# Fitting an antibody to the strands of PurS

A glutamate sits among small and hydrophobic side chains on the strands of bacterial PurS, a subunit of phosphoribosylformylglycinamidine synthase. The binder facing it is an antibody Fv.

Target sequence: MRYNIRIAVERKKGVADPEGKTIFEALGRLGYEKVKSVRVAKLFDVVINAKNENEAKSVAEEISERVLSNPVIETFTILSISETGDGGNE

Starting Fv: VH: EVQLVESGGGLVQPGGSLRLSCAASGFTISDHTIHWVRQAPGKGLEWVASILIGEDLISYADSVKGRFTISADTSKNTAYLQMNSLRAEDTAVYYCARGPYSLFLFYMDYWGQGTLVTVSS VL: DIQMTQSPSSLSASVGDRVTITCRASQSNSYNLAWYQQKPGKAPKLLIYSADKLQSGVPSRFSGSRSGTDFTLTISSLQPEDFATYYCQQFDYSNSIWITFGQGTKVEIK

Structure prediction before any mutation:
């Protein structure tokens, strides 16, 4: 079965966010003075073929820890797990 | 020891204002999310507002938006809920609770004991 | 709006019984459901976070599980101190930052 899994990866407290800082400074140069901060996180939509949801979850947790995040400076959160409803997959 | 102590509850007339405090000890509030959750007498839990203090990220329930303001003073390790234009349906025990430093996780691992707010004539 | 439907609203049970409480989300496949215990006159206490993770210091007779939009809290062998009201709690990203509690399940002594 095919599962769509949404995973967020965010920096731990105290870890620098240079992309967020760069975007914030650019917004200031463009005159968006009402914007007071920008913080960036990564969002992954992953499609996993698995026998069941528990297998899909296990694969998602493994790749999140080993590949999608750096656990020294980041944490991951599984936001959703859904079986795809394309109905035409045979 | 992690503790949260609410204060500032009391009796207030409709249309009035009240400021609640949530004094934290055993942890630094800027390392966490702080939530306000209320419970009307004999009723269930209702989320009110949240602040991720280190990011100044704030969210409100629709029922209080525009009337309530959540804030924090990191030098006092204290969060606040300013409540304006109070209504009878705001009558509840108000809890503050702590959550992780995260944009995505909002479970509440430590709670205070609550402070009662009564809005009546 | 995302709504949580918690069932049953109350149940009666004896010490030693297996108790199951269900929370159903209206549409979300969210993984971030928590369970809380509340005794009369006391603040809620976190039992389970992220659907199935046991909070530190919570007895192992409590467990959580998820199947689609159905979330279950199980007490494998009910103890005298477990008579309380239980709430589920969900955060949903699909509309805005939104935190919702279920209506509660009161577990009473039979």
């Amino acid at each position: 079965m095919r599962y769509n899994i949404r995973i967020a990866v965010e920096r731990k407290k105290g870890v620098a966010d240079p992309e967020g800082k760069t975007i914030f400074e650019a917004l200031g140069r463009l005159g968006y003075e009402k914007v007071k901060s920008v913080r960036v996180a990564k969002l992954f939509d992953v499609v996993i073929n698995a026998k069941n949801e528990n297998e899909a979850k296990s694969v998602a947790e493994e790749i999140s820890e080993r590949v999608l995040s750096n656990p020294v400076i980041e944490t991951f959160t599984i936001l959703s797990i859904s079986e795809t409803g394309d109905g035409g997959n045979e | 020891e992690v503790q949260l102590v609410e204060s500032g509850g009391g009796l207030v007339q409709p249309g009035g204002s009240l400021r609640l405090s949530c004094a934290a000890s055993g942890f630094t509030i800027s390392d966490h999310t702080i939530h306000w959750v209320r419970q009307a007498p004999g009723k269930g839990l209702e989320w009110v507002a949240s602040i991720l203090i280190g990011e100044d990220l704030i969210s409100y329930a629709d029922s209080v938006k525009g009337r309530f303001t959540i804030s924090a003073d990191t030098s006092k390790n204290t969060a606040y809920l300013q409540m304006n234009s109070l209504r009878a349906e705001d009558t509840a025990v108000y809890y503050c609770a702590r959550g992780p430093y995260s944009l995505f996780l909002f479970y509440m691992d430590y709670w205070g004991q609550g402070t009662l707010v009564t809005v009546s004539s | 709006d995302i709504q949580m439907t918690q069932s049953p609203s109350s149940l009666s049970a004896s010490v030693g019984d297996r108790v199951t409480i269900t929370c159903r989300a209206s549409q979300s496949n969210s993984y971030n459901l928590a369970w809380y215990q509340q005794k009369p006159g006391k603040a809620p206490k976190l039992l389970i976070y992220s659907a199935d993770k046991l909070q530190s210091g919570v007895p192992s007779r409590f467990s959580g599980s998820r199947s689609g939009t159905d979330f279950t809290l199980t007490i494998s062998s009910l103890q005298p101190e477990d008579f309380a009201t239980y709430y589920c709690q969900q955060f949903d990203y699909s509309n805005s930052i939104w935190i919702t509690f279920g209506q509660g399940t009161k577990v009473e002594i039979k």

Residues are numbered sequentially along each chain, not by an antibody scheme, and that glutamate is target E10. All structures and outcomes here are model predictions, untested by experiment. Each mutant is built on the current lead, initially the starting Fv, and compared with it.

## Mutant 1

Heavy-chain F104 rests against target A8, E10, A41, T77 and L79, while light-chain Y31 lies on target K57, I78 and I81 and hydrogen-bonds to K57. How does heavy-chain F104V/light-chain Y31L change predicted affinity?

It probably lowers it. Valine no longer reaches target E10 or A41, and leucine loses K57. Either missing ring could be responsible.

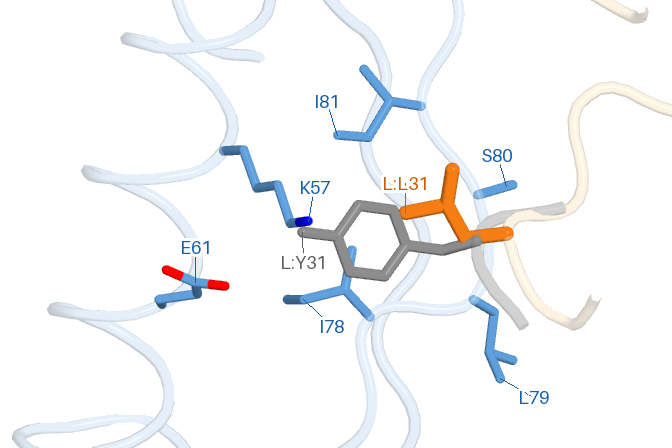
Light-chain Y31L is shown with the old side chain in gray, the new in orange, and target residues including K57, I78 and I81 in blue. Throughout, dashed lines are the polar contacts of just the one model drawn; only those that persist from model to model count as bonds in the text.

## Mutant 2

Heavy-chain S102 and the backbone of its neighbor L103 both hydrogen-bond to target E10. If S102R/L103P goes into the binder, is the complex more or less stable?

It is predicted to be far less stable. No reliable binding geometry emerges. Proline lacks a backbone NH and may disrupt the bond to E10, though its effect is not isolated.

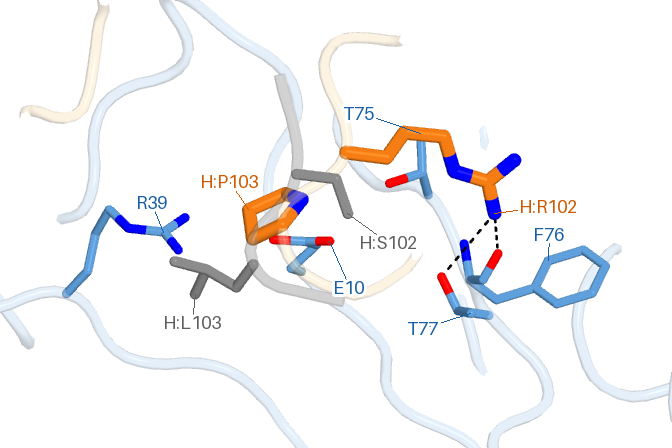
Heavy-chain S102R/L103P appears near target E10, R39 and T77.

## Mutant 3

Heavy-chain S102 bonds to target E10, and heavy-chain F104 covers the adjoining patch. Would S102H/F104V make the binder worse or better?

The prediction is much worse, and the antibody cannot be placed with confidence. The pair may disturb polar anchoring and hydrophobic packing at once.

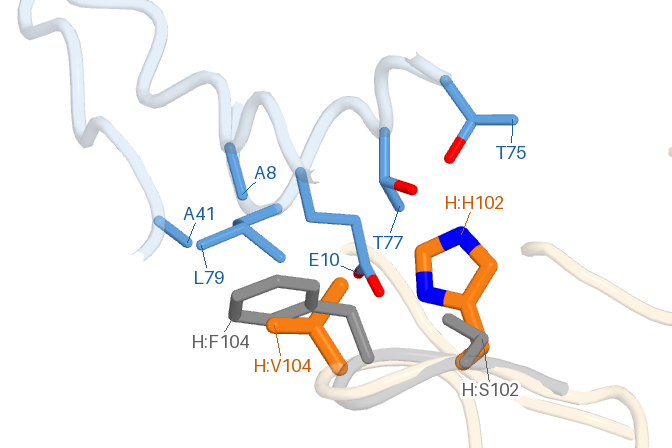
Heavy-chain S102H/F104V is drawn with target A8, E10, T77 and L79.

## Mutant 4

Heavy-chain E55 forms a salt bridge with target R39, and light-chain Y31 bonds to target K57. Is heavy-chain E55D/light-chain Y31W predicted to strengthen or weaken binding?

Neither; predicted binding stays about the same, and the current lead stands. Aspartate keeps the bridge and adds a backbone hydrogen bond to target S37. Tryptophan still lies against target K57 but bonds to E53 instead and loses I78. Conserving charge and aromatic character may explain the tolerance.

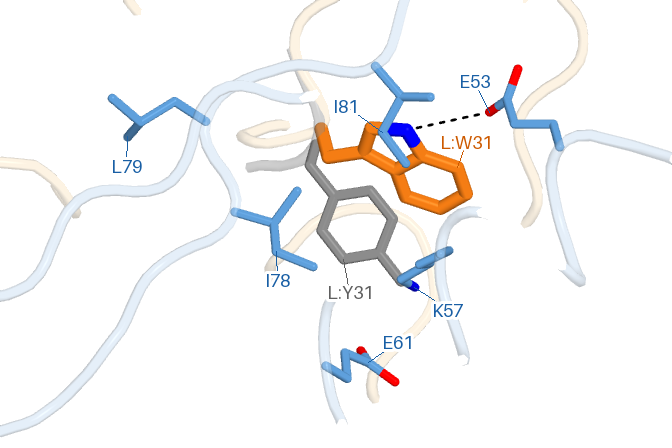
Light-chain Y31W appears with target E53, K57 and I81.

## Mutant 5

Heavy-chain E55 pairs with target R39, while light-chain N32 only grazes target T77, I78 and L79. What is the expected effect of heavy-chain E55Y/light-chain N32W on binding?

Negative. Tryptophan settles against target T77 and I78, and tyrosine stays against R39 without a salt bridge. Losing the charge pair plausibly outweighs the added packing.

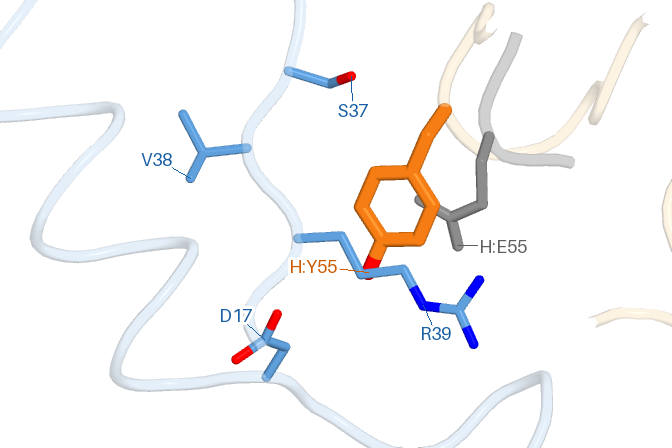
Heavy-chain E55Y is shown near target S37 and R39.

## Mutant 6

Heavy-chain E55 bridges to target R39, whereas light-chain A51 makes no lasting target contact. How does heavy-chain E55D/light-chain A51V change predicted affinity?

It probably raises it, and this mutant becomes the current lead. Aspartate holds R39 and gains a backbone bond to target S37. Heavy-chain Y101 now touches and hydrogen-bonds to R39, though heavy-chain D31 loses its bridge to target K13. Valine stays clear of the target. Since E55D also appears in the neutral mutant 4, it cannot take sole credit.

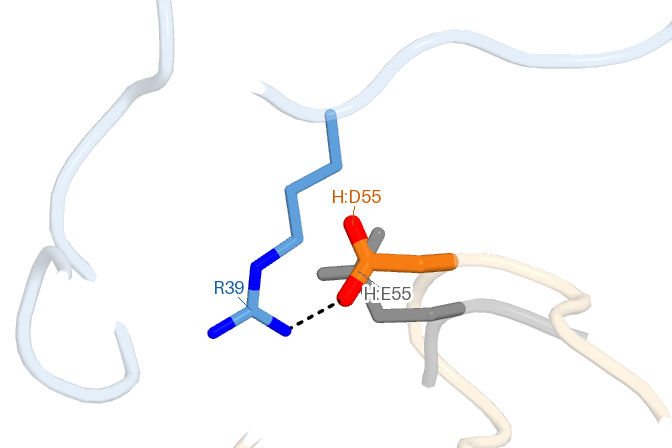
Heavy-chain E55D is drawn beside target R39.

## Mutant 7

Heavy-chain D55 now pairs with target R39, and heavy-chain L105 touches target T77. With D55F/L105F, is the complex more or less stable?

The modelled complex is much less stable. The rings touch R39 and T77 respectively, but the salt bridge disappears, as does the hydrogen bond from heavy-chain Y101 to R39. This again suggests that R39 favors an acidic partner, although L105F may contribute.

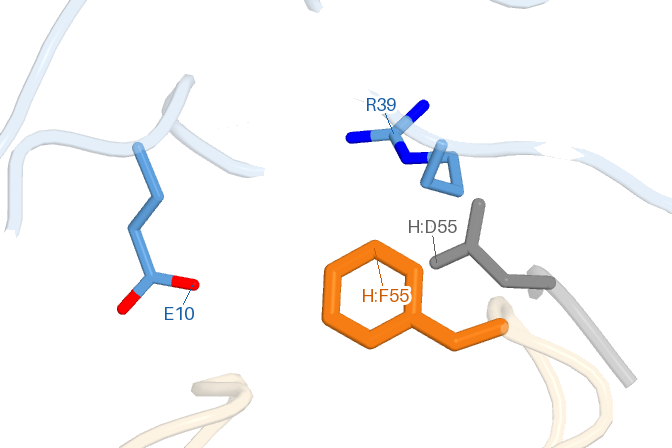
Heavy-chain D55F appears with target E10 and R39.

## Mutant 8

Heavy-chain G54 and D56, in CDR-H2, have no consistent contact with the target. Would G54D/D56Y make binding worse or better?

Predicted binding is better, and both mutations join the current lead. The new aspartate forms a salt bridge with target K13, and tyrosine lies against target K36 and S37. Either or both may help by extending the interface across the target's loops.

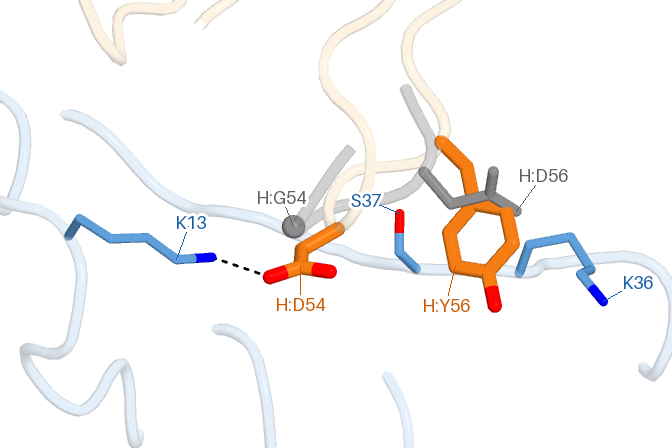
Heavy-chain G54D/D56Y is shown with target K13, K36 and S37.

## Mutant 9

In the current lead, heavy-chain L103 touches target R39 besides bonding to E10, and light-chain N32 bonds to the backbone of target I78. Is heavy-chain L103N/light-chain N32H predicted to strengthen or weaken binding?

It is predicted to weaken it. The hydrogen bonds survive and histidine adds contact with target T77, but asparagine gives up the packing against R39, a possible cause.

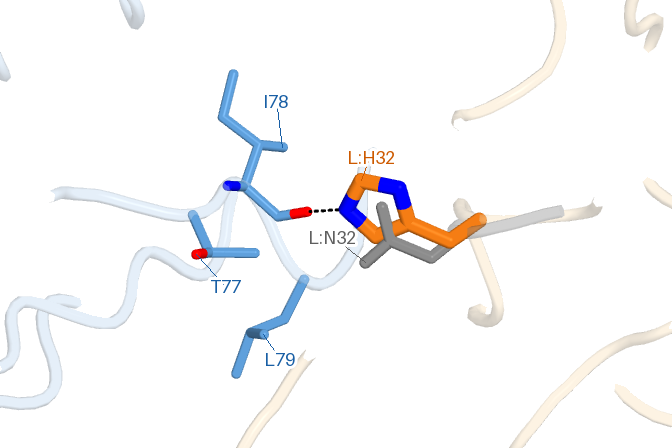
Light-chain N32H is drawn near target T77, I78 and L79.

## Mutant 10

Heavy-chain Y56 touches target K36 and S37, and heavy-chain F104 covers the patch around target A8. What is the expected effect of Y56W/F104G on binding?

Strongly negative. No trustworthy arrangement of the complex is found. Removing the whole phenylalanine side chain is the likelier cause, but Y56W is not tried alone.

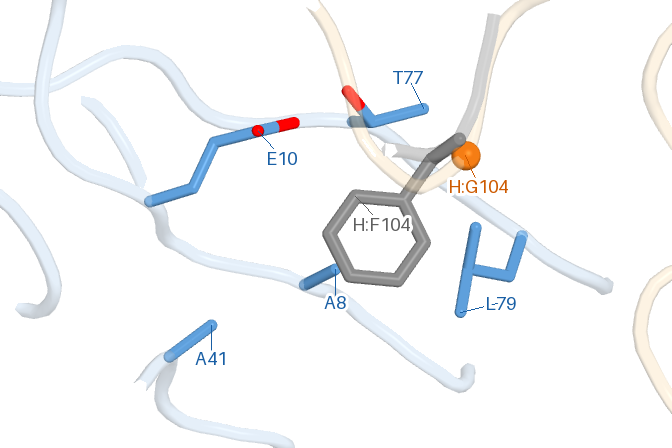
Heavy-chain F104G appears with target A8, E10, A41, T77 and L79.

## Mutant 11

Heavy-chain S102 and L103 bond to target E10, with the leucine also against target R39. How does S102A/L103I change predicted affinity?

It probably lowers it. Alanine has no hydroxyl to offer E10, and isoleucine keeps the backbone bond but loses R39. Heavy-chain F104 also loses target T77, suggesting that these modest changes shift the fit.

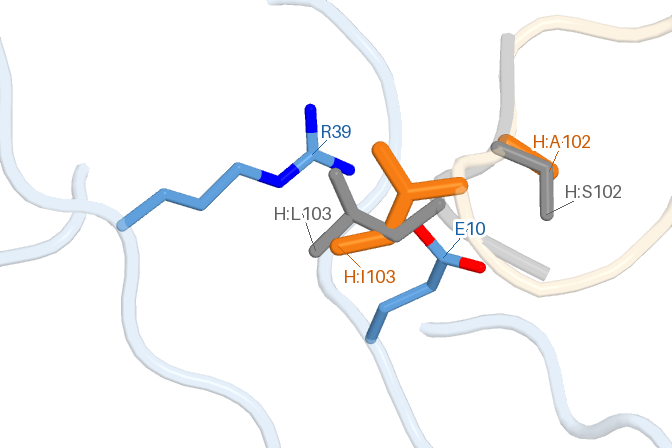
Heavy-chain S102A/L103I is shown beside target E10 and R39.

## Mutant 12

Heavy-chain L105 touches target T77, while light-chain Y31 bonds to target K57 and lies along I78, S80 and I81. Would heavy-chain L105I/light-chain Y31E leave the complex more or less stable?

It is computed to be less stable. Isoleucine keeps T77, though heavy-chain F104 loses it. Glutamate bridges to target K57 but sits near target E53, where repulsion may offset the gain.

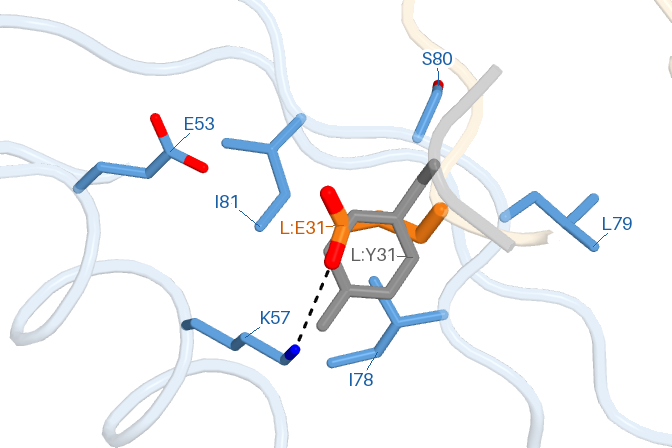
Light-chain Y31E is drawn with target E53, K57 and I81.

## Mutant 13

Heavy-chain L103 contacts target E10 and R39, while light-chain I97, in CDR-L3, has no regular target partner. Would heavy-chain L103F/light-chain I97P make binding worse or better?

It is expected to be better, and both mutations enter the current lead. Phenylalanine keeps the leucine's contacts, proline makes no steady ones, and light-chain Y31 and N32 lose hydrogen bonds to target K57 and I78, respectively. The contacts do not explain the improvement.

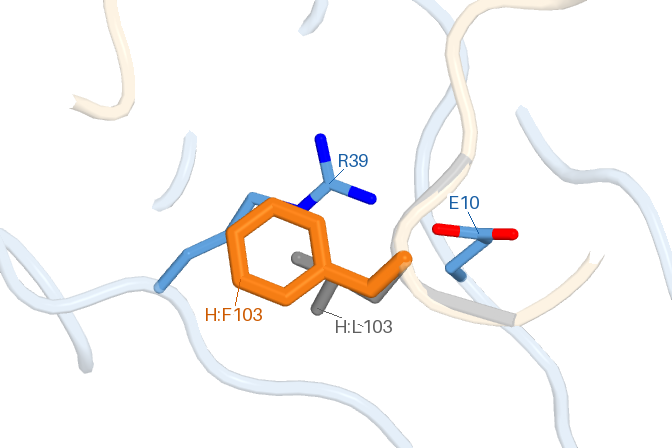
Heavy-chain L103F appears near target E10 and R39.

## Mutant 14

Heavy-chain S30 makes a backbone bond to target K13, and light-chain Y31 rests on target K57, I78 and I81. Is heavy-chain S30D/light-chain Y31I predicted to strengthen or weaken binding?

It is predicted to weaken it. Aspartate retains the backbone bond, but isoleucine misses K57, as leucine does in mutant 1. Heavy-chain Y101 also loses target K12 and its hydrogen bond to R39. Any of these losses could matter.

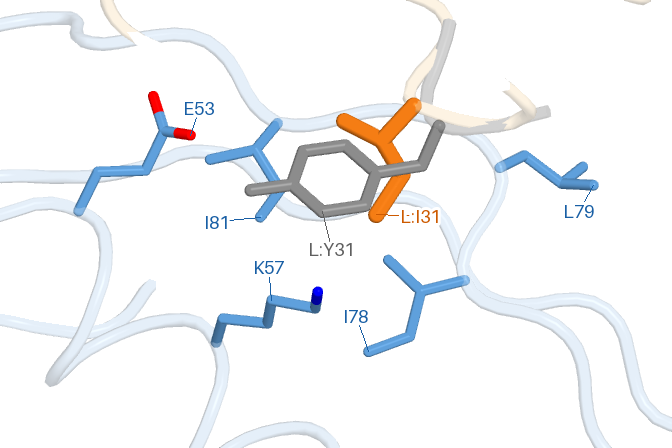
Light-chain Y31I is shown with target K57, I78 and I81.

## Mutant 15

Heavy-chain D54 pairs with target K13, and heavy-chain S102 bonds to target E10. What is the predicted effect of D54L/S102R on binding?

Negative. Arginine gains a salt bridge to target E10 and hydrogen bonds to T75, T77 and the F76 backbone. However, leucine loses K13, and heavy-chain S30 and Y101 shed contacts with the target's loops. Those losses, perhaps compounded by arginine's bulk, seem to outweigh the gains.

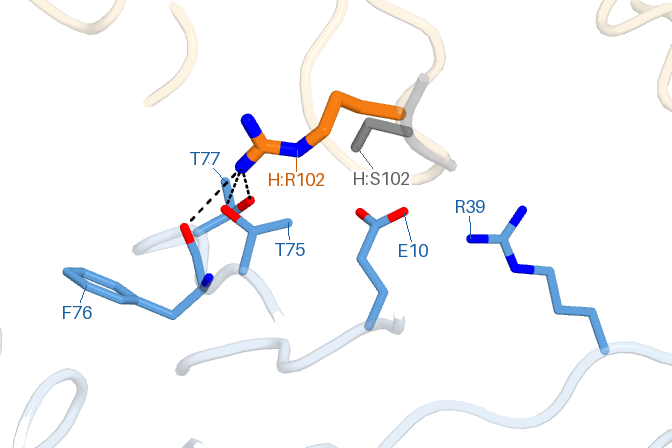
Heavy-chain S102R is drawn with target E10, T75, F76 and T77.

## What PurS wants from a binder

The best design is mutant 13, carrying heavy-chain G54D/E55D/D56Y/L103F and light-chain A51V/I97P. It is predicted to bind far better than the starting Fv, with moderate confidence in its modelled interface.

Final Fv: VH: EVQLVESGGGLVQPGGSLRLSCAASGFTISDHTIHWVRQAPGKGLEWVASILIDDYLISYADSVKGRFTISADTSKNTAYLQMNSLRAEDTAVYYCARGPYSFFLFYMDYWGQGTLVTVSS VL: DIQMTQSPSSLSASVGDRVTITCRASQSNSYNLAWYQQKPGKAPKLLIYSVDKLQSGVPSRFSGSRSGTDFTLTISSLQPEDFATYYCQQFDYSNSPWITFGQGTKVEIK

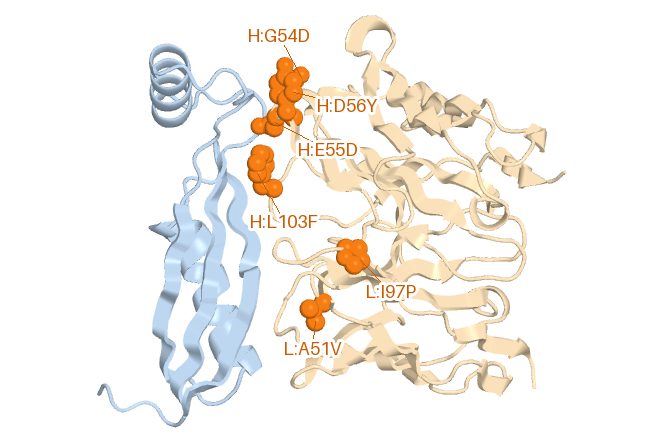
The final complex shows the target in pale blue and the binder in pale orange, with side chains changed from the start as orange spheres.

On the strands, the predictions favor a small hydrogen-bonding serine at heavy-chain 102 for target E10, and phenylalanine at heavy-chain 104 for the patch around target A8, A41 and L79. Between them, heavy-chain 103 does best with phenylalanine or leucine, which reach target R39 while keeping the backbone bond to E10.

At the target's basic loops, they favor acids at heavy-chain 54 and 55, facing K13 and R39, with heavy-chain Y56 and Y101 packing nearby. At light-chain 31, they favor an aromatic ring spanning target K57 and I81.

The mutants with the poorest predictions suggest avoiding bulk at heavy-chain 102, proline at 103, a smaller side chain at 104 and an uncharged ring at 55. Aliphatic or acidic replacements at light-chain 31 also accompany weaker predicted binding. Because the mutations come in pairs, each single-position preference remains an inference.